# Mutating a nanobody against a Bacillaceae tail assembly chaperone

The target is a tail assembly chaperone from Bacillaceae, possibly a single domain of it: MAELIIDDKTYQAKATFKFEKLANERYSESGGQDIGGFMSIYLGLLQFDSLSLLAFWDCALQHYKKDRPSIDAIEDKLEELIEEDSEQPFKDVFGVLDDSGFFRKRVKDIWTELEKEEPEREEETPEQAKEREDQKKMIEFMKKRREELKEQTSTK

The starting binder is a 122-residue nanobody: QVQLQESGGGLVQAGGSLRLSCAASGTSLLILEMGWYRQAPGKERELVASIDILLDADYADSVKGRFTISRDNAKNTVYLQMNSLKPEDTAVYYCAVEASDVLRRPGSEDYWGQGTQVTVSS

A model of the two together, with the target as the first chain:
Amino acid sequence: MAELIIDDKTYQAKATFKFEKLANERYSESGGQDIGGFMSIYLGLLQFDSLSLLAFWDCALQHYKKDRPSIDAIEDKLEELIEEDSEQPFKDVFGVLDDSGFFRKRVKDIWTELEKEEPEREEETPEQAKEREDQKKMIEFMKKRREELKEQTSTK
Amino acid sequence: QVQLQESGGGLVQAGGSLRLSCAASGTSLLILEMGWYRQAPGKERELVASIDILLDADYADSVKGRFTISRDNAKNTVYLQMNSLKPEDTAVYYCAVEASDVLRRPGSEDYWGQGTQVTVSS
Repeated sequence: MAELIIDDKTYQAKATFKFEKLANERYSESGGQDIGGFMSIYLGLLQFDSLSLLAFWDCALQHYKKDRPSIDAIEDKLEELIEEDSEQPFKDVFGVLDDSGFFRKRVKDIWTELEKEEPEREEETPEQAKEREDQKKMIEFMKKRREELKEQTSTK
Repeated sequence: QVQLQESGGGLVQAGGSLRLSCAASGTSLLILEMGWYRQAPGKERELVASIDILLDADYADSVKGRFTISRDNAKNTVYLQMNSLKPEDTAVYYCAVEASDVLRRPGSEDYWGQGTQVTVSS
């Protein structure tokens, strides 16, 4: 369970409809090929993207409604946490999405699509071959990162 | 958009060492490859060293054994440790990255730093 402590109040992250609604409203990628806000945040966490960590908490605390902390308070706290440890804040929150019963199908669909291998075309140009190899590298990296983020720390 | 912040250049005597750094920021794009190129006056820009996202490195023959490239994927930062520097290593060194959108299969974009001067005196 991921928690954020601001001004001696403890806030618990939850994977909810409110998370998904705000993610789609505020954090969807713009342009001609939009991706949903959940996917953008999920993939950003895998890349240790600090703006995605902020987006995660903005969305994960929506179930508090008007009692939630301000985005500025969340920013200040996350800056403090990241300065102390550049990786732990991402490890602390990843399971909220990756192990969520609510998001289970979306997570499964993401990995099913990412792990699809494009068949080698009969007459590939060198550029097409590079793109296919680059995609394989990206998928391998993302799989390794997911396992790193799922590793349990000491149970002390 | 990827933004690159270079540091670490300067003047050094032959046989000395320098460490270059380049941090990539400002995007959720995946940095597939990071590296260093150099250009001496009157010469073409040449690859010095590159390292991909899986940490596989490639070096120009002229620097093998003397230069070491490394990469911190959590910080999206590439480093070039330059040891046993020679006057012929004198050049402007440019950081370069290749970035791609994880969810878009086609293409990647190349981004270049402004360059930092490395001068090796005899």

The site is largely helical. On the target, M138 and F141 offer nonpolar surface beside the charged K130, D134 and K137, while I35, M39 and L43 form another hydrophobic patch. The nanobody starts with L30 and L32 of CDR1 against M138, I53 and L54 of CDR2 against F141, and L103 of CDR3 on that second patch. Its D52, E98 and R105 form salt bridges with the target's K137, K130 and E113, respectively.

All structures and binding changes here come from computation, not experiment. Residues are numbered sequentially along each chain, without an antibody numbering scheme. Every mutation is in the nanobody, and each variant is built on and compared with the best design so far, the incumbent.

## L32I and P106G

Together, L32I and P106G are predicted to strengthen binding, and both are carried forward. In CDR1, isoleucine keeps leucine's contacts with the target's D134 and M138. In CDR3, glycine gives up proline's faint contact with target E131. The nanobody's S100 and V102 now pack on M138 and its I53 reaches K137, although its S28 loses a backbone hydrogen bond to Q47. A more flexible CDR3 may settle better, but the two mutations cannot be separated.

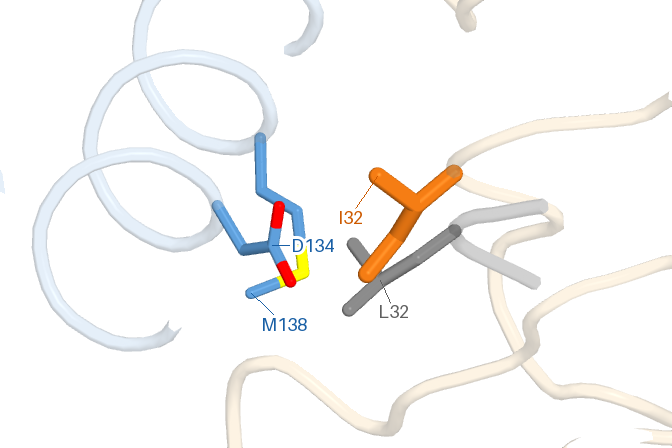
L32I beside target D134 and M138, with the old side chain gray, the new one orange and target residues blue. Only one of the repeated predictions is pictured each time, with dashes for its possible hydrogen bonds; only those that persist from model to model count as bonds in the text.

## S28N, I53L and L103Y

The prediction for S28N, I53L and L103Y is weaker binding, so the incumbent stays. N28 hydrogen-bonds to the target's S30, and L53 keeps the packing on target K137 and F141. Y103 extends leucine's contacts to the target's M39 and S40. Meanwhile, the nanobody's S100 leaves M138, a reminder that new contacts can come at a cost elsewhere.

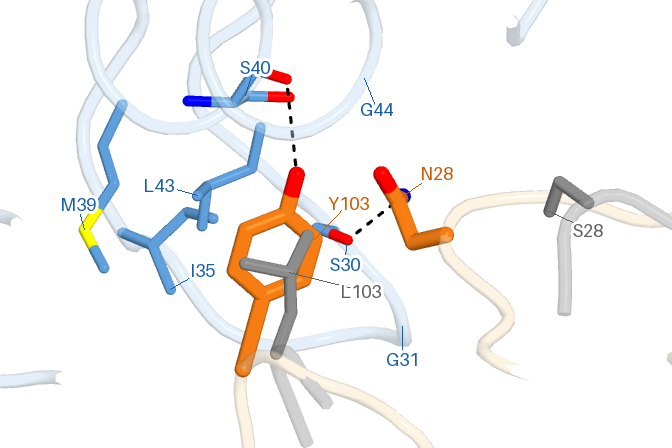
L103Y and S28N with target S30, I35, M39, S40 and L43.

## L103I and G107L

L103I with G107L leaves predicted binding about the same, and neither is kept. Isoleucine adds the target's M39 and L114 to leucine's contacts with I35 and L43, without evident benefit. L107 finds no stable partner where glycine had grazed target E131.

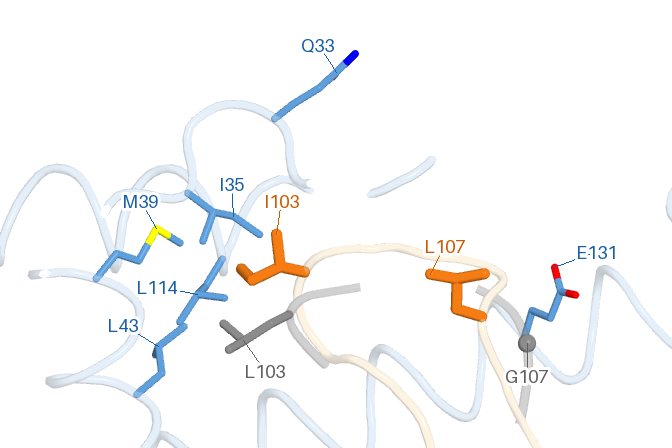
L103I and G107L with target I35, M39, L43, L114 and E131.

## D52N and S100D

Combining D52N and S100D is predicted to weaken binding greatly, and the variant is discarded. It yields no reliable pose, so only the old contacts can guide an explanation. Asparagine removes the charge that paired D52 with the target's K137, while aspartate introduces a charge where S100 lay against the nonpolar M138. Either could be costly.

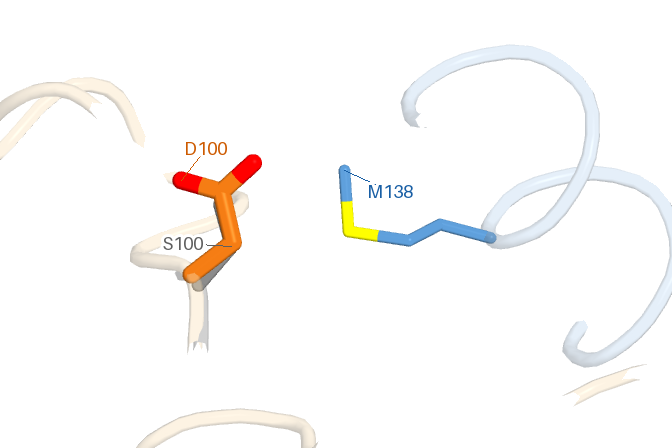
S100D near target M138, with the variant laid onto the earlier design's pose.

## G107P and S108A

Predicted binding strengthens with G107P and S108A, making this variant the incumbent. P107 packs on the target's E131, which glycine only brushed, and A108 lightly touches target D134, where serine had no steady contact. Proline restricts the backbone and may hold CDR3 in a useful shape, though alanine could also contribute.

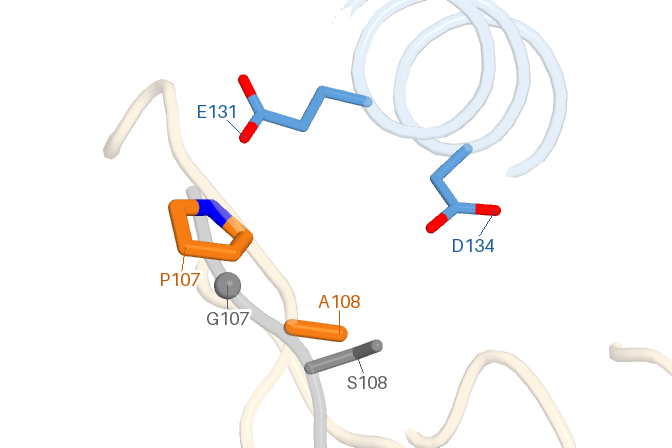
G107P and S108A beside target E131 and D134.

## S28R, D101S and L103V

S28R, D101S and L103V are predicted to strengthen binding, and all three are adopted. Serine at 28 only skimmed the target, whereas arginine forms salt bridges with its E29 and D49 and a hydrogen bond to its S40. D101S removes a charge near target M138. The smaller V103 keeps I35 but releases L43, and the nanobody's V102 gains I139. Arginine's reach into the acidic loops is the most visible explanation, although it is not tested alone.

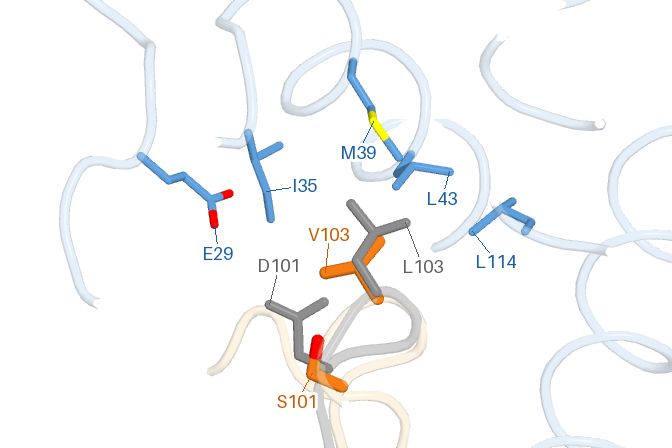
L103V and D101S with target E29, I35, M39, L43 and L114.

## R28K, R105H and G106L

Binding is predicted to weaken with R28K, R105H and G106L, which are dropped. Lysine retains the salt bridge to target E29 but merely packs on D49. In the incumbent, R105 pairs with the target's E118 and hydrogen-bonds to its K116 backbone, and the shorter histidine does neither. L106 makes no lasting contact, while the nanobody's V102 and P107 lose I139 and E131. The long reach and forked, charged tip of arginine may matter at both 28 and 105.

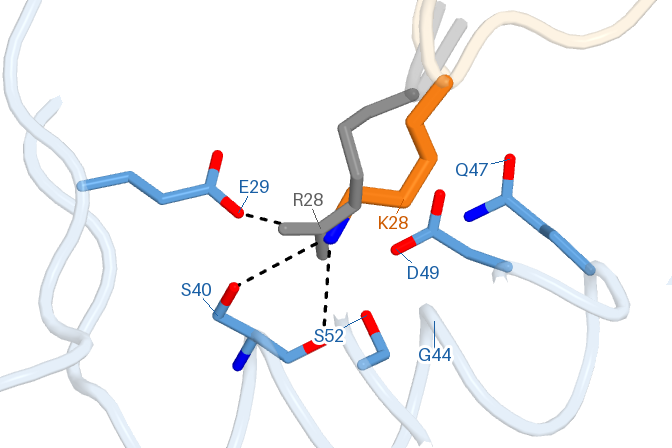
R28K with target E29, S40, Q47 and D49.

## L30M, E33D and D58K

L30M, E33D and D58K make no appreciable difference to predicted binding, so the incumbent stands. Methionine covers the same target residues as leucine: Q47, M138, F141 and M142. D33 gains a salt bridge to target K130 but also approaches the like-charged D134, and these effects may cancel. Position 58 has no steady contact with either side chain.

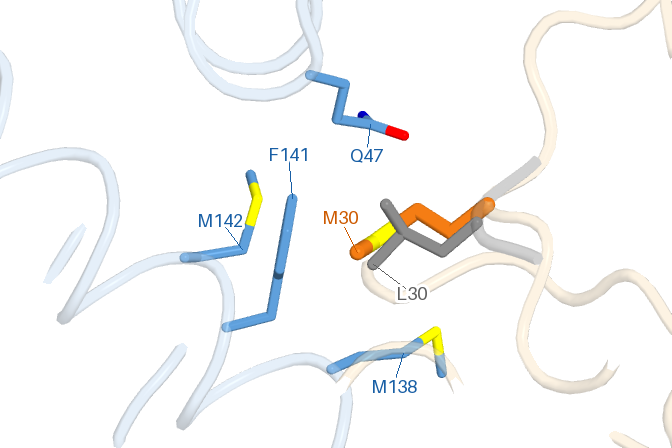
L30M against target Q47, M138, F141 and M142.

## L29M and I53L

The pair L29M and I53L is predicted to weaken binding and is set aside. M29, like leucine, only grazes the target's Q47. L53 adds target M138 to K137 and F141, while the nanobody's V102 loses I139. I53L has now appeared in two variants with weaker predictions, hinting that isoleucine's shape fits better, though the contacts do not show why.

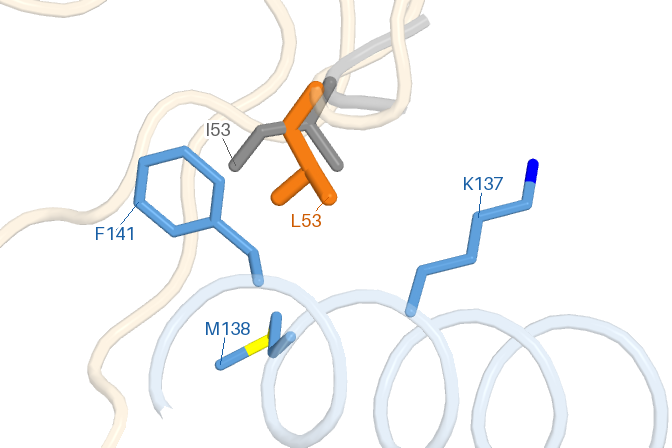
I53L against target K137, M138 and F141.

## R28S, L54H and V103L

A large loss of predicted binding follows R28S, L54H and V103L, so none is retained. No dependable pose emerges. Serine cannot reproduce R28's salt bridges, and histidine is more polar than the leucine that lay on the target's K137, E140 and F141. Since S28 and L103 both served in earlier incumbents, suspicion falls especially on L54H.

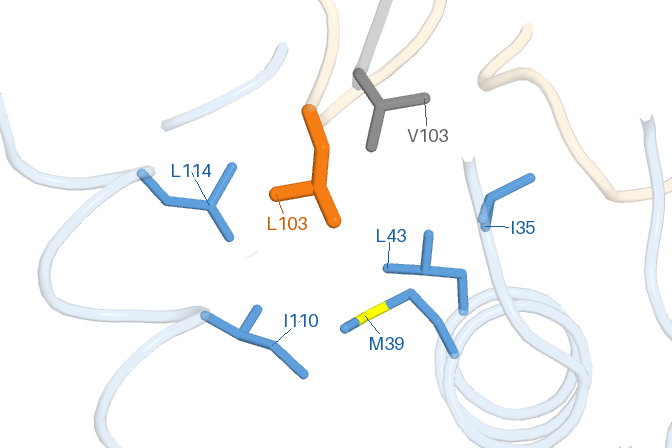
V103L with target I35, M39, L43 and L114.

## R28N and D52Y

R28N with D52Y is predicted to weaken binding sharply, and the incumbent remains. The variant's placement is uncertain, but both mutations remove charges that had partners on the target: R28 with E29 and D49, and D52 with K137. Tyrosine also demands much more room than aspartate.

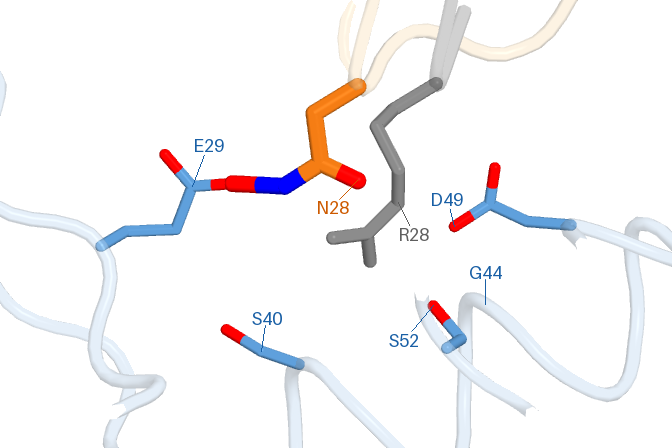
R28N with target E29, S40 and D49.

## I32V, I53W and E98P

For I32V, I53W and E98P, predicted binding is far weaker, and the variant is rejected. Without a trustworthy pose, the causes remain conjectural. Valine offers less surface to the target's M138, and tryptophan may crowd its K137 and F141. Proline removes E98's salt bridge with target K130 and could distort the base of CDR3.

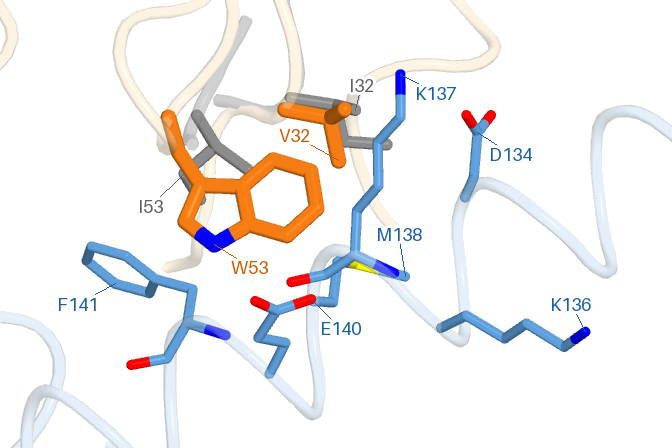
I53W and I32V near target D134, K137, M138 and F141, with the variant laid onto the earlier design's pose.

## R28Y and I53V

R28Y and I53V are predicted to weaken binding substantially and are not kept. Tyrosine lies near arginine's target partners E29, S40 and D49 but only brushes them. V53 still packs on target K137 and F141, while the nanobody's V102 loses I139. The missing salt bridges are the likelier cause, suggesting that bulk at 28 cannot replace charge.

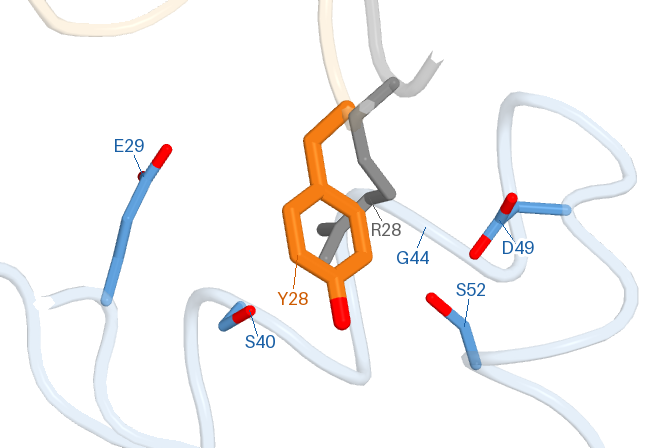
R28Y with target E29, S40 and D49.

## L54P and S100Y

With L54P and S100Y, predicted binding falls steeply, leaving the incumbent in place. No convincing pose is found. Proline would sacrifice much of leucine's packing on the target's K137, E140 and F141 and constrain CDR2. Tyrosine may not fit where the small S100 meets target M138.

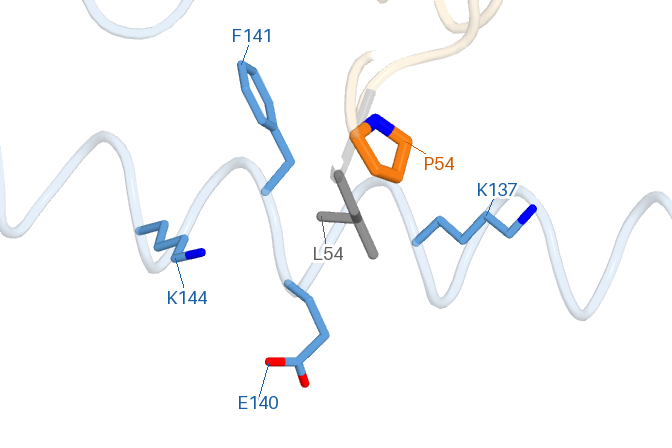
L54P with target K137, E140 and F141.

## L54Q, S101L and V103Y

The combination of L54Q, S101L and V103Y is predicted to weaken binding severely and is discarded. Its pose is also unresolved. Glutamine puts a polar amide where leucine covered the target's F141. The other mutations enlarge CDR3 residues that lay near target M138 and I35, possibly crowding the loop.

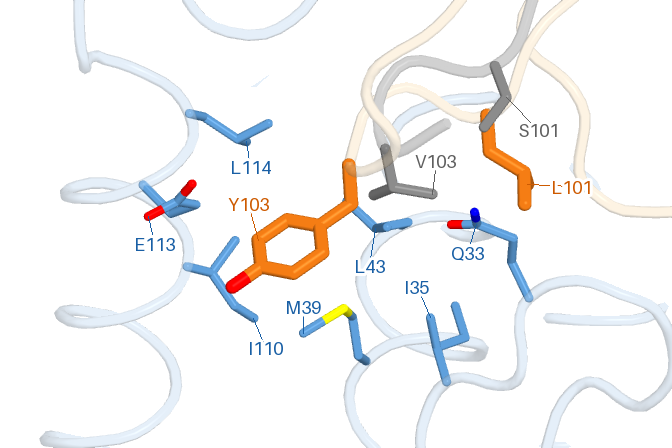
V103Y and S101L with target Q33, I35, M39, L43 and L114.

## E98D, R104L and R105L

E98D, R104L and R105L weaken predicted binding, so the incumbent is unchanged. D98 preserves the salt bridge to target K130, and L104 moves from the target's Q33 to its S30 and G31. L105 cannot maintain arginine's bonds to target K116 and E118. The pose shifts, and the nanobody's R28 loses E29 and S40, suggesting that the CDR3 arginines help position the whole binder.

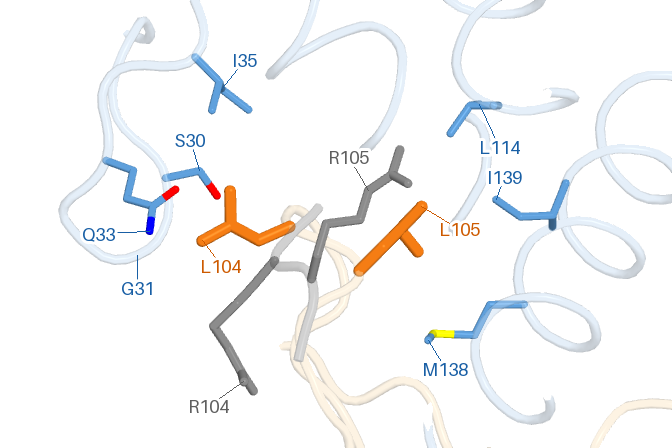
R105L and R104L with target S30, G31, Q33 and L114, with the old binder laid onto the new pose.

## T27D and G106S

T27D and G106S bring a large predicted weakening of binding and are not adopted. Neither position makes much contact before or after. However, D27 places a negative charge near the target's D49, and serine may restrict a turn that glycine permits. Elsewhere, the nanobody's L30 loses M142, and its V102 loses L114 and a backbone hydrogen bond to Q135.

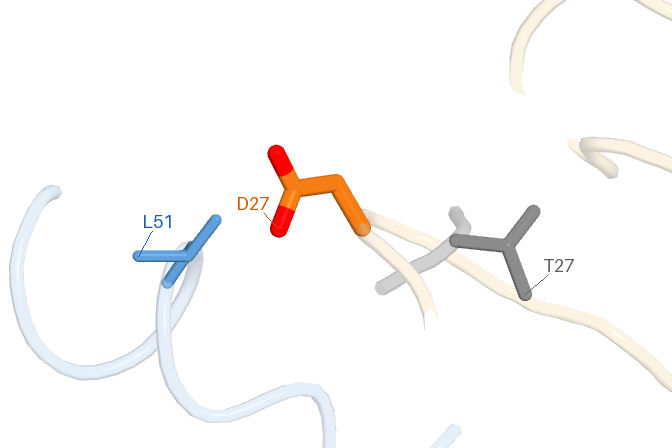
T27D beside target L51.

## The final design

The best design overall carries S28R, L32I, D101S, L103V, P106G, G107P and S108A: QVQLQESGGGLVQAGGSLRLSCAASGTRLLIIEMGWYRQAPGKERELVASIDILLDADYADSVKGRFTISRDNAKNTVYLQMNSLKPEDTAVYYCAVEASSVVRRGPAEDYWGQGTQVTVSS

It is predicted to bind far more strongly than the starting nanobody, although confidence in its modelled interface is only moderate.

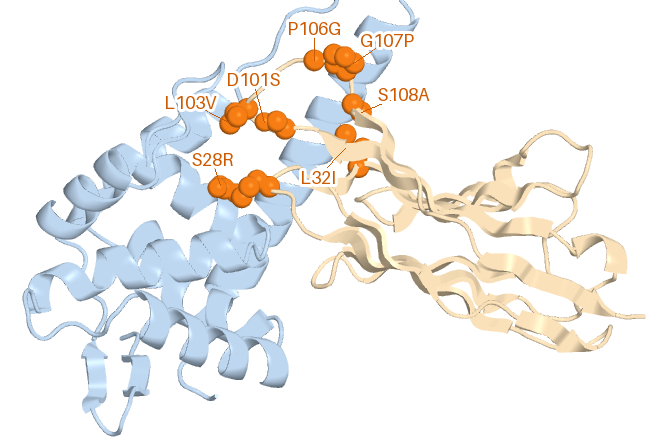
The final complex, with the target pale blue, the binder pale orange and side chains that differ from the start as orange spheres.

## What this target wants from a binder

The predictions favor aliphatic side chains around the target's M138 and F141, supplied by the nanobody's L30, I32, I53, L54 and V102. Methionine appears tolerated at 30, whereas every variant altering I53 or L54 has weaker predicted binding.

Around this core, they favor matched charges. The nanobody's R28 reaches the target's E29 and D49, R105 reaches E118, D52 pairs with K137, and E98 pairs with K130. In CDR3, the favored combination is small residues at 100 and 101, valine at 103 against target I35, and glycine followed by proline at 106 and 107.

The predictions argue against removing those paired charges, placing polar residues or proline at 54, adding an acid near target D49, or putting bulky aromatics at 53, 100 or 103. Because the mutations come in groups, each of these preferences remains an inference.